# An antibody Fv against a Eubacterium thioredoxin family protein

The target is a thioredoxin family protein from Eubacterium, and the binder is an antibody Fv. Every structure and binding effect described here is inferred by computation, not observed.

Target sequence: MIKIIDCYTPWCVACKNTDVIMESIKDIYEKKVEIQKIDMDKHPEIAEKLGVRSVPAVFFIKNGEVQEAVYGVKLLEQYYEILEKLLVEENV

Starting design: VH: EVQLQQSGAELVRPGALVKLSCKASGFTLSRRFLHWVKQRPEQGLEWIGRILSRAGNIIYDPKFQGKASITADTSSNTAYLQLSSLTSEDTAVYYCARSGSGVGLGRFAYWGQGTSVTVSS VL: DIQMTQSPASLSVSVGETVTITCRASENIYKFLAWYQQKQGKSPQLLVYAASNLADGVPSRFSGSGSGTQYSLKINSLQSEDFGNYYCQHGFLSRPATFGGGTKLEIK

The two are predicted to dock like this:
């Protein structure tokens, strides 16, 4: 199972695009993926721990460890490629 | 049970336009990648493109840019392939296909029965 | 644009034999490779995905293998129902999908 941390703030317009992509990922992968949205204004301690300085920021976590981080506006295809590569490694 | 039902055979003239349909049942079309594939007589398979309509994501093979247009109608659970400026090179069977669930989304686990398009001069 | 080179283009073999079909990608495809069988007049049917996973209902005499740029489909103890056309396909969602040229498997 892959955990995704989706870092956003309420003022982030670009984060709306990331939201749409994350919803599509939830639909397709269902229980293989867990998505946690974190408001960085309300959780500065998590921002500090992850080293987040701007949003959107998306972290892919496997076995409790960050495997990949994606910053800024990215294409849907880029998120899916990262996720598919991480998931195919689980089926060794 | 997942099914893809395609529209019937088309006989069309060069320069015309045709719109093929692919009706989905057993799943919500807008929430899955739906692909189109071309097969010319006695030739192999060519990927045309795909749509994930929930995310507004539509991608074409560069060969089909300007030739093909992929759309979907959520209310009818139906995808469409429109082909324009038809030539004899467009004579083929056209398939719609859906990805499987889980890992390996680029695989085509479910196929429609195909629609034959014949462009006659 | 990833090119798939499939070989051989055709095979004529007897029931009970073992066949191997190969597929080479122009760049690393990270095991995102599928195999399809197509009978005359029918839609393609998925046999193998992610290089080595058998699709539901596919007999165990079929197996896929490979990594990087080199992949193969093996059919052990060929049965009469196994003749037809076979295609490999790379399946990255981030890249246009590409099919191999196909292999026609005929009964000798």

Residues are numbered sequentially along each chain, not by an antibody scheme.

The starting design sits on a largely helical, acidic surface. Heavy-chain Arg31, Arg32, Arg50 and Arg54 form salt bridges with target Asp27, Glu30, Glu77 and the Glu23/Asp27 pair, respectively. Heavy-chain Phe33, Leu52 and Leu105 gather around target Ile28, with Phe33 also reaching Leu76 and Tyr80. The light chain lies along the target helix bearing Tyr80, Glu84 and Val88. Each variant is compared with the working design, the best one so far.

## Heavy-chain Leu52→Asp and Gly102→Asn

Of the two, the working design and this double variant, the better predicted binder is the working design, by far. Leu52 in CDR-H2 rests against target Ile28, while Gly102 in CDR-H3 grazes Ile28, Tyr29, Lys32 and Glu84. The variant yields no reliable bound structure. Aspartate may be ill suited to a nonpolar contact, or asparagine may crowd the loop, but the effects cannot be separated.

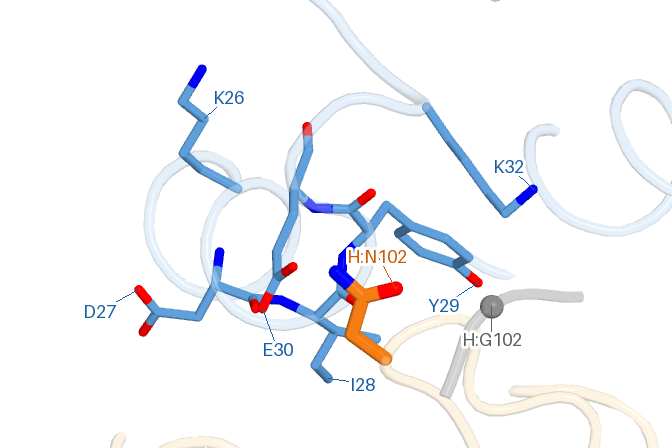
Heavy-chain Gly102→Asn, overlaid on the working design's pose near target Ile28, Tyr29 and Lys32, with the old side chain gray, the new one orange and target residues blue. Only one of the repeated predictions is pictured each time, with dashes for its possible hydrogen bonds; the description keeps to bonds found in a majority of the models.

## Heavy-chain Val103→Pro

The binder bearing Val103→Pro is predicted to engage the target less tightly than the working design does. Valine in CDR-H3 lies against target Leu87 and Val88, whereas proline meets Lys32. The light chain gains contacts, but heavy-chain Gly104 loses its backbone hydrogen bond to target Glu84, and the Arg31 and Arg50 salt bridges break. Proline's constrained backbone may reshape the loop unfavorably.

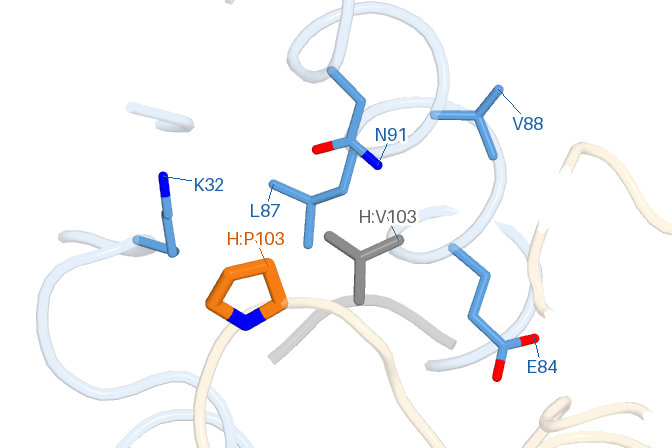
Heavy-chain Val103→Pro with target Lys32, Leu87 and Val88.

## Heavy-chain Ala55→Glu

Once Ala55→Glu is made in CDR-H2, the binder is expected to grip far more loosely than the working design. Alanine only brushes target Val20 and Leu76. Glutamate presses against both and hydrogen-bonds to Ser24. The added contacts probably cannot repay the cost of stripping water from a carboxylate between hydrophobic side chains.

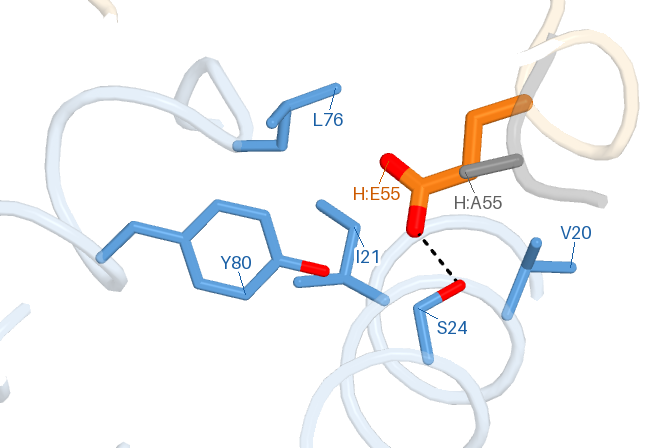
Heavy-chain Ala55→Glu with target Val20, Ser24 and Leu76.

## Heavy-chain Leu52→Val

I'd call Leu52→Val a heavy loser for predicted binding. Leucine reaches target Ile28, but with valine no dependable complex emerges. Valine is shorter and branches nearer the backbone, which suggests that this position needs leucine's reach or shape as well as its hydrophobicity.

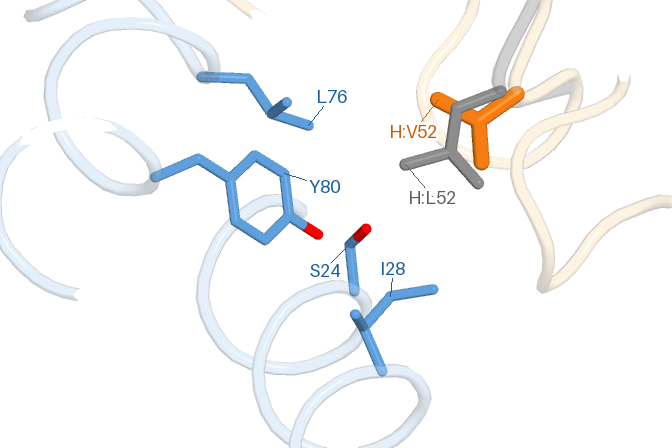
Heavy-chain Leu52→Val with target Ser24, Ile28, Leu76 and Tyr80.

## Heavy-chain Arg54→His

Between the working design and the Arg54→His variant, neither is the better predicted binder. Arginine in CDR-H2 pairs with target Glu23 and Asp27, while histidine merely skims Val20, Glu23 and Ser24. Heavy-chain Arg32 also loses its hydrogen bond to the backbone of target Asp27. The arginine's salt bridges apparently contribute little on balance, perhaps because water competes for them. Arg54 stays for now.

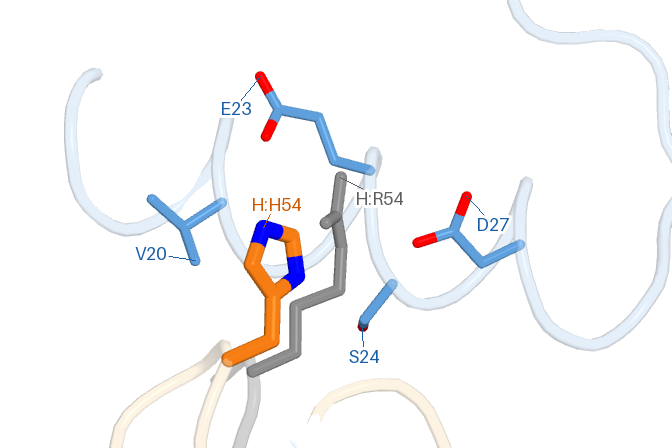
Heavy-chain Arg54→His with target Val20, Glu23, Ser24 and Asp27.

## Heavy-chain Arg54→Phe

The binder bearing Arg54→Phe is modelled to engage the target more tightly, and it becomes the working design. Phenylalanine gives up the salt bridges and settles against target Val20 and Glu23. Heavy-chain Arg31 takes over the pairing with Glu23, although Arg32 again loses its bond to the Asp27 backbone. The larger, less polar ring plausibly covers Val20 in a way histidine does not.

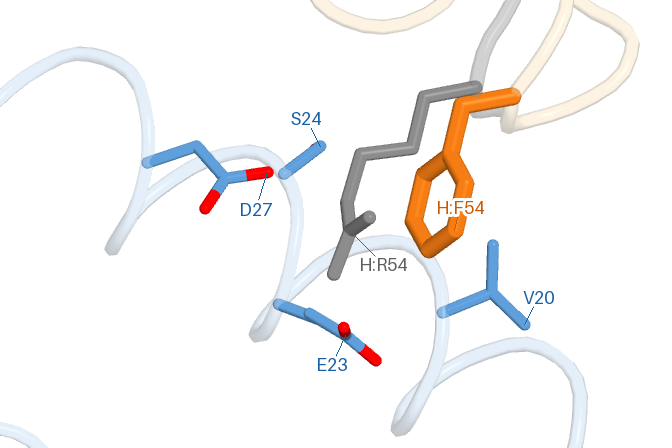
Heavy-chain Arg54→Phe with target Val20, Glu23, Ser24 and Asp27.

## Heavy-chain Leu52→Val and Val103→Ala

With these changes made, the predicted grip is far looser than the working design's. Leu52 at this stage only lightly touches target Ser24, Leu76 and Tyr80, while Val103 contacts Leu87 and Val88. Shortening both leaves no credible bound arrangement. Leu52→Val alone was already damaging, so the alanine's share is unknown.

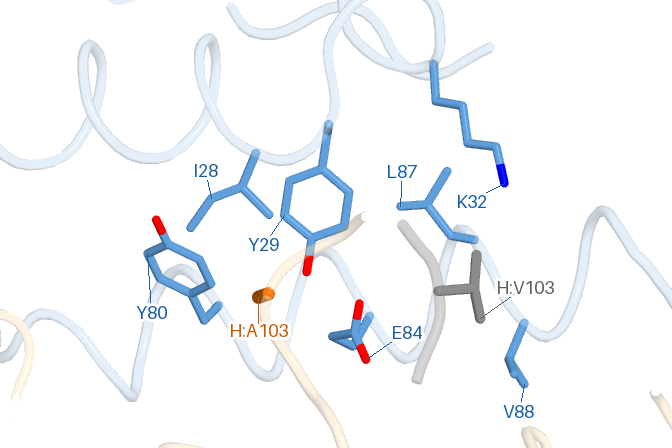
Heavy-chain Val103→Ala, overlaid on the working design's pose near target Lys32, Leu87 and Val88.

## Light-chain Phe32→Asp

Phe32→Asp counts as a major loser for computed binding. The CDR-L1 ring lies across target Glu84, Lys85 and Val88. Aspartate instead puts a negative charge beside Glu84, and light-chain Tyr30 and Phe92 both lose contact with Lys85. Repulsion and the loss of nonpolar cover probably act together.

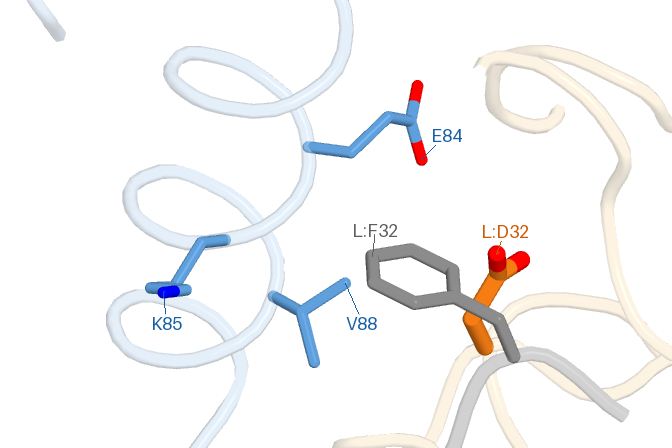
Light-chain Phe32→Asp with target Glu84, Lys85 and Val88.

## Heavy-chain Arg31→Tyr

Of the working design and the Arg31→Tyr variant, the working design is predicted to bind much better. Arg31 in CDR-H1 bridges target Glu23 and Asp27, and with tyrosine the complex cannot be modelled with confidence. Now that position 54 is neutral, this pair of acids may depend on Arg31 for a counter-charge.

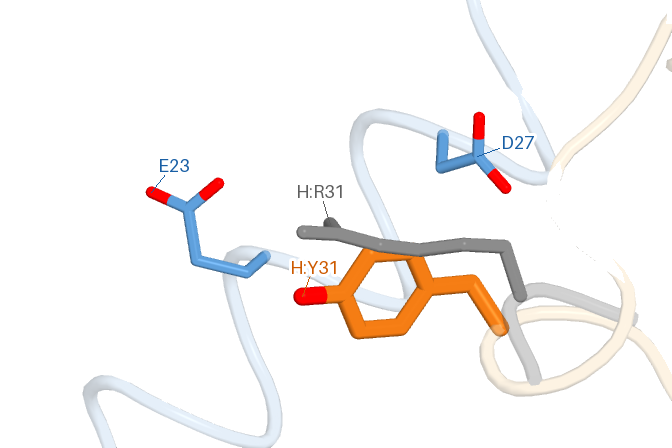
Heavy-chain Arg31→Tyr with target Glu23 and Asp27.

## Heavy-chain Ile58→Leu

The binder bearing Ile58→Leu is expected to engage the target more tightly, and the change is carried forward. Neither side chain at this CDR-H2 position makes lasting contact with the target. Elsewhere, light-chain Leu93 gains contact with target Glu77 and the backbone of light-chain Ser94 hydrogen-bonds to Glu81, while heavy-chain Leu105 leaves Ile28. The benefit seems indirect, and the contacts do not establish its cause.

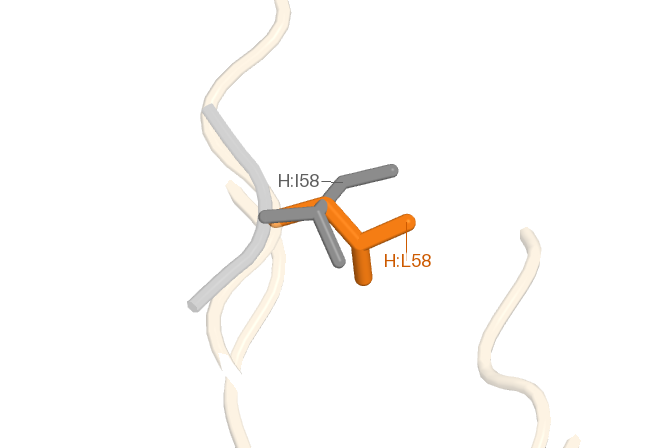
Heavy-chain Ile58→Leu, with no target residue near enough to draw.

## Heavy-chain Phe33→Trp and light-chain Leu93→Gln

Once both changes are made, the modelled grip is much looser than the working design's. Phe33 spans target Ile28, Leu76 and Tyr80, but tryptophan keeps only Leu76. Leu93 in CDR-L3 touches target Glu77 and Tyr80, and glutamine keeps only Tyr80. Heavy-chain Val103 also loses target Leu87 and Val88. The bulkier ring may fit poorly, or the polar amide may weaken packing. Neither change is tested alone.

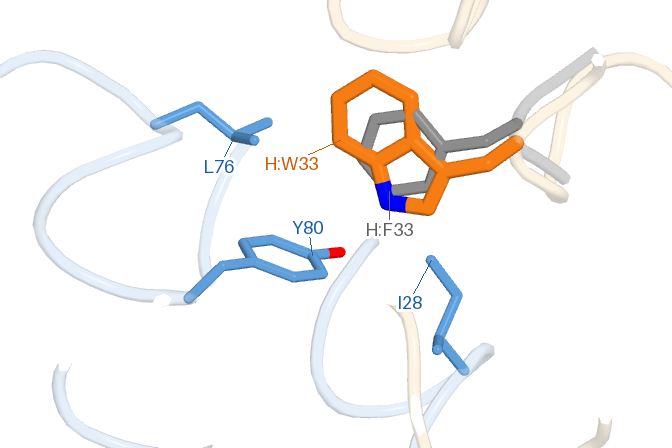
Heavy-chain Phe33→Trp with target Ile28, Leu76 and Tyr80.

## Light-chain Phe32→Leu

I'd call Phe32→Leu neutral for predicted binding, and Phe32 is retained. Leucine keeps the contacts with target Glu84 and Val88 but not Lys85. Heavy-chain Leu105 regains target Ile28 and Tyr29, while light-chain Leu93 loses Glu77. Set beside the aspartate result, this suggests that the position needs nonpolar bulk, though not necessarily a ring.

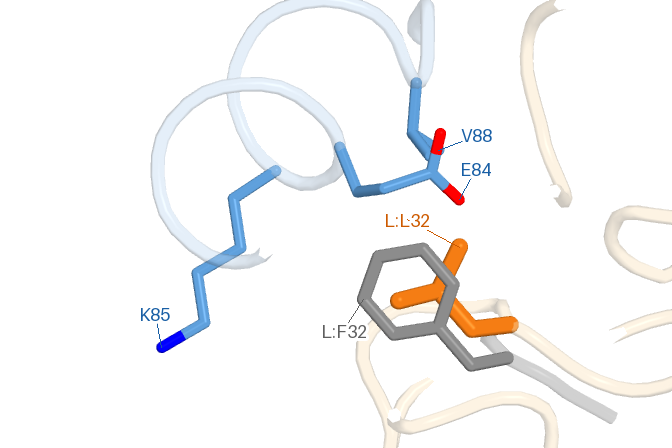
Light-chain Phe32→Leu with target Glu84, Lys85 and Val88.

## Heavy-chain Val103→Pro with Phe54 and Leu58 present

Between this variant and the working design, the better predicted binder is the working design. Proline now keeps valine's contact with target Leu87 but trades Val88 for Lys32, and heavy-chain Leu105 gains Tyr29. No other contact is lost this time, so the salt bridges broken earlier cannot be the whole explanation. A poor fit of proline to this loop would account for both results.

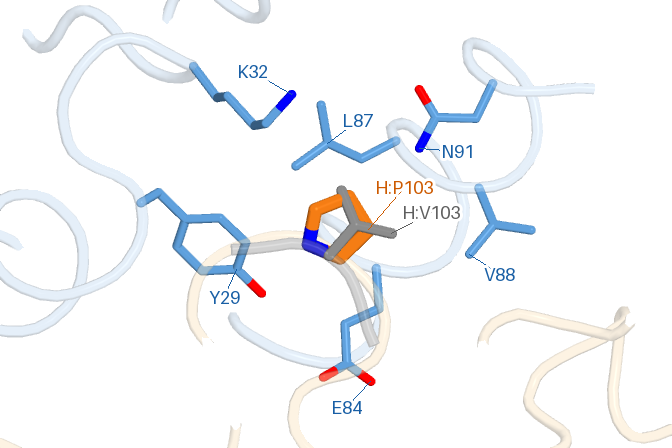
Heavy-chain Val103→Pro with target Tyr29, Lys32, Leu87 and Val88.

## Heavy-chain Leu105→Ala and light-chain Gly91→Ala

The binder bearing both alanines is predicted to engage the target more tightly, and it becomes the working design. Leu105 in CDR-H3 rests on target Tyr80 and hydrogen-bonds through its backbone to Glu84, whereas Ala105 just grazes Ile28 and Tyr29. Light-chain position 91 has no stable target contact before or after.

The surrounding contacts shift. Heavy-chain Ile59 meets target Glu77 as the Arg50 salt bridge breaks, and light-chain Tyr30 and Phe92 gain Val88 and Glu84, respectively. Heavy-chain Phe54 loses a contact with target Ser24, and Val103 loses Val88. The loops may be settling into a better fit, but the credit belongs to the pair.

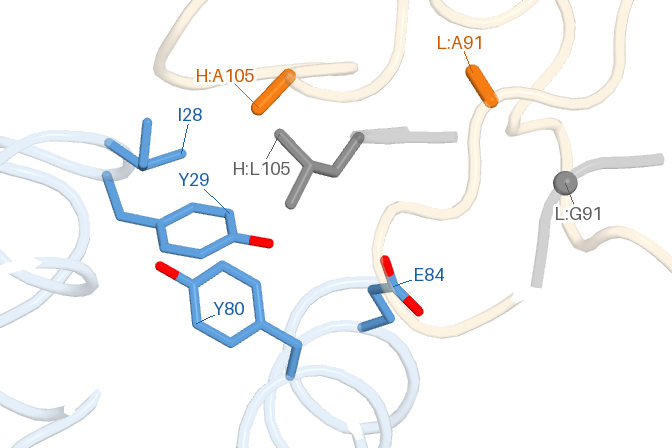
Heavy-chain Leu105→Ala and light-chain Gly91→Ala with target Ile28, Tyr29, Tyr80 and Glu84.

## Light-chain Tyr30→Asn and Phe92→Ser

With these changes made, the binder is expected to grip about as tightly as the working design, which is kept. Asn30 preserves tyrosine's contact with target Val88, and Ser92 hydrogen-bonds to Glu84 where phenylalanine lay against it. Light-chain Ser94 loses a backbone hydrogen bond to that glutamate, while heavy-chain Phe54 regains target Ser24. Gains and losses appear to balance.

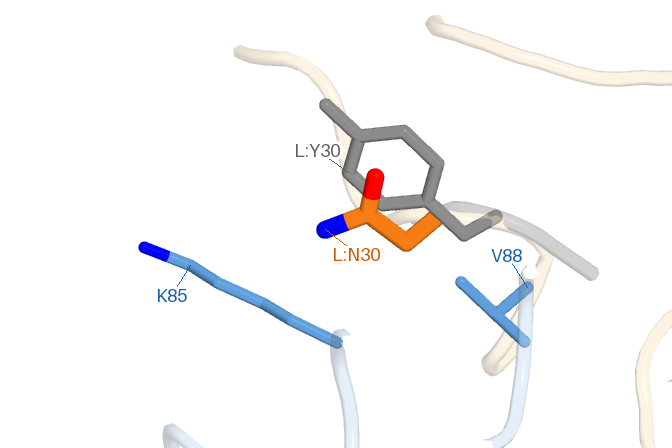
Light-chain Tyr30→Asn with target Lys85 and Val88.

## The final design

The best design overall carries heavy-chain Arg54→Phe, Ile58→Leu and Leu105→Ala with light-chain Gly91→Ala. It is predicted to bind far better than the starting design, and its interface is modelled with confidence.

Final design: VH: EVQLQQSGAELVRPGALVKLSCKASGFTLSRRFLHWVKQRPEQGLEWIGRILSFAGNLIYDPKFQGKASITADTSSNTAYLQLSSLTSEDTAVYYCARSGSGVGAGRFAYWGQGTSVTVSS VL: DIQMTQSPASLSVSVGETVTITCRASENIYKFLAWYQQKQGKSPQLLVYAASNLADGVPSRFSGSGSGTQYSLKINSLQSEDFGNYYCQHAFLSRPATFGGGTKLEIK

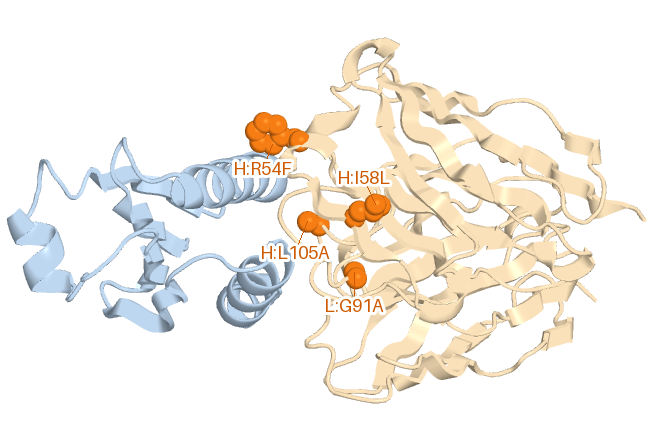
The final complex, with the target pale blue, the binder pale orange and the changed side chains as orange spheres.

## What this target wants from a binder

The predictions favor nonpolar cover with selectively placed charge. On the heavy chain, that means arginine at 31 for target Glu23 and Asp27, and phenylalanine at 54 against Val20. Phe33 spans the target's Ile28, Leu76 and Tyr80 patch throughout the retained designs, and leucine is favored at nearby position 52. Asn57 hydrogen-bonds to target Glu77, and Gly102 pairs backbone to backbone with Ile28. Leu58 appears to help indirectly, and Ala105 is favored in combination with light-chain Ala91.

On the light chain, the predictions favor a sizable hydrophobic residue at 32 over target Glu84 and Val88. Leu93 and Ser94 lie against target Tyr80 and supply hydrogen bonds to Glu84. Positions 30 and 92 tolerate smaller polar residues, at least together.

The predictions argue against acidic side chains at heavy-chain 55 or light-chain 32, and against heavy-chain Tyr31, Val52 or Pro103. They also disfavor heavy-chain Trp33 combined with light-chain Gln93. On this surface, additional contacts do not by themselves mean tighter predicted binding.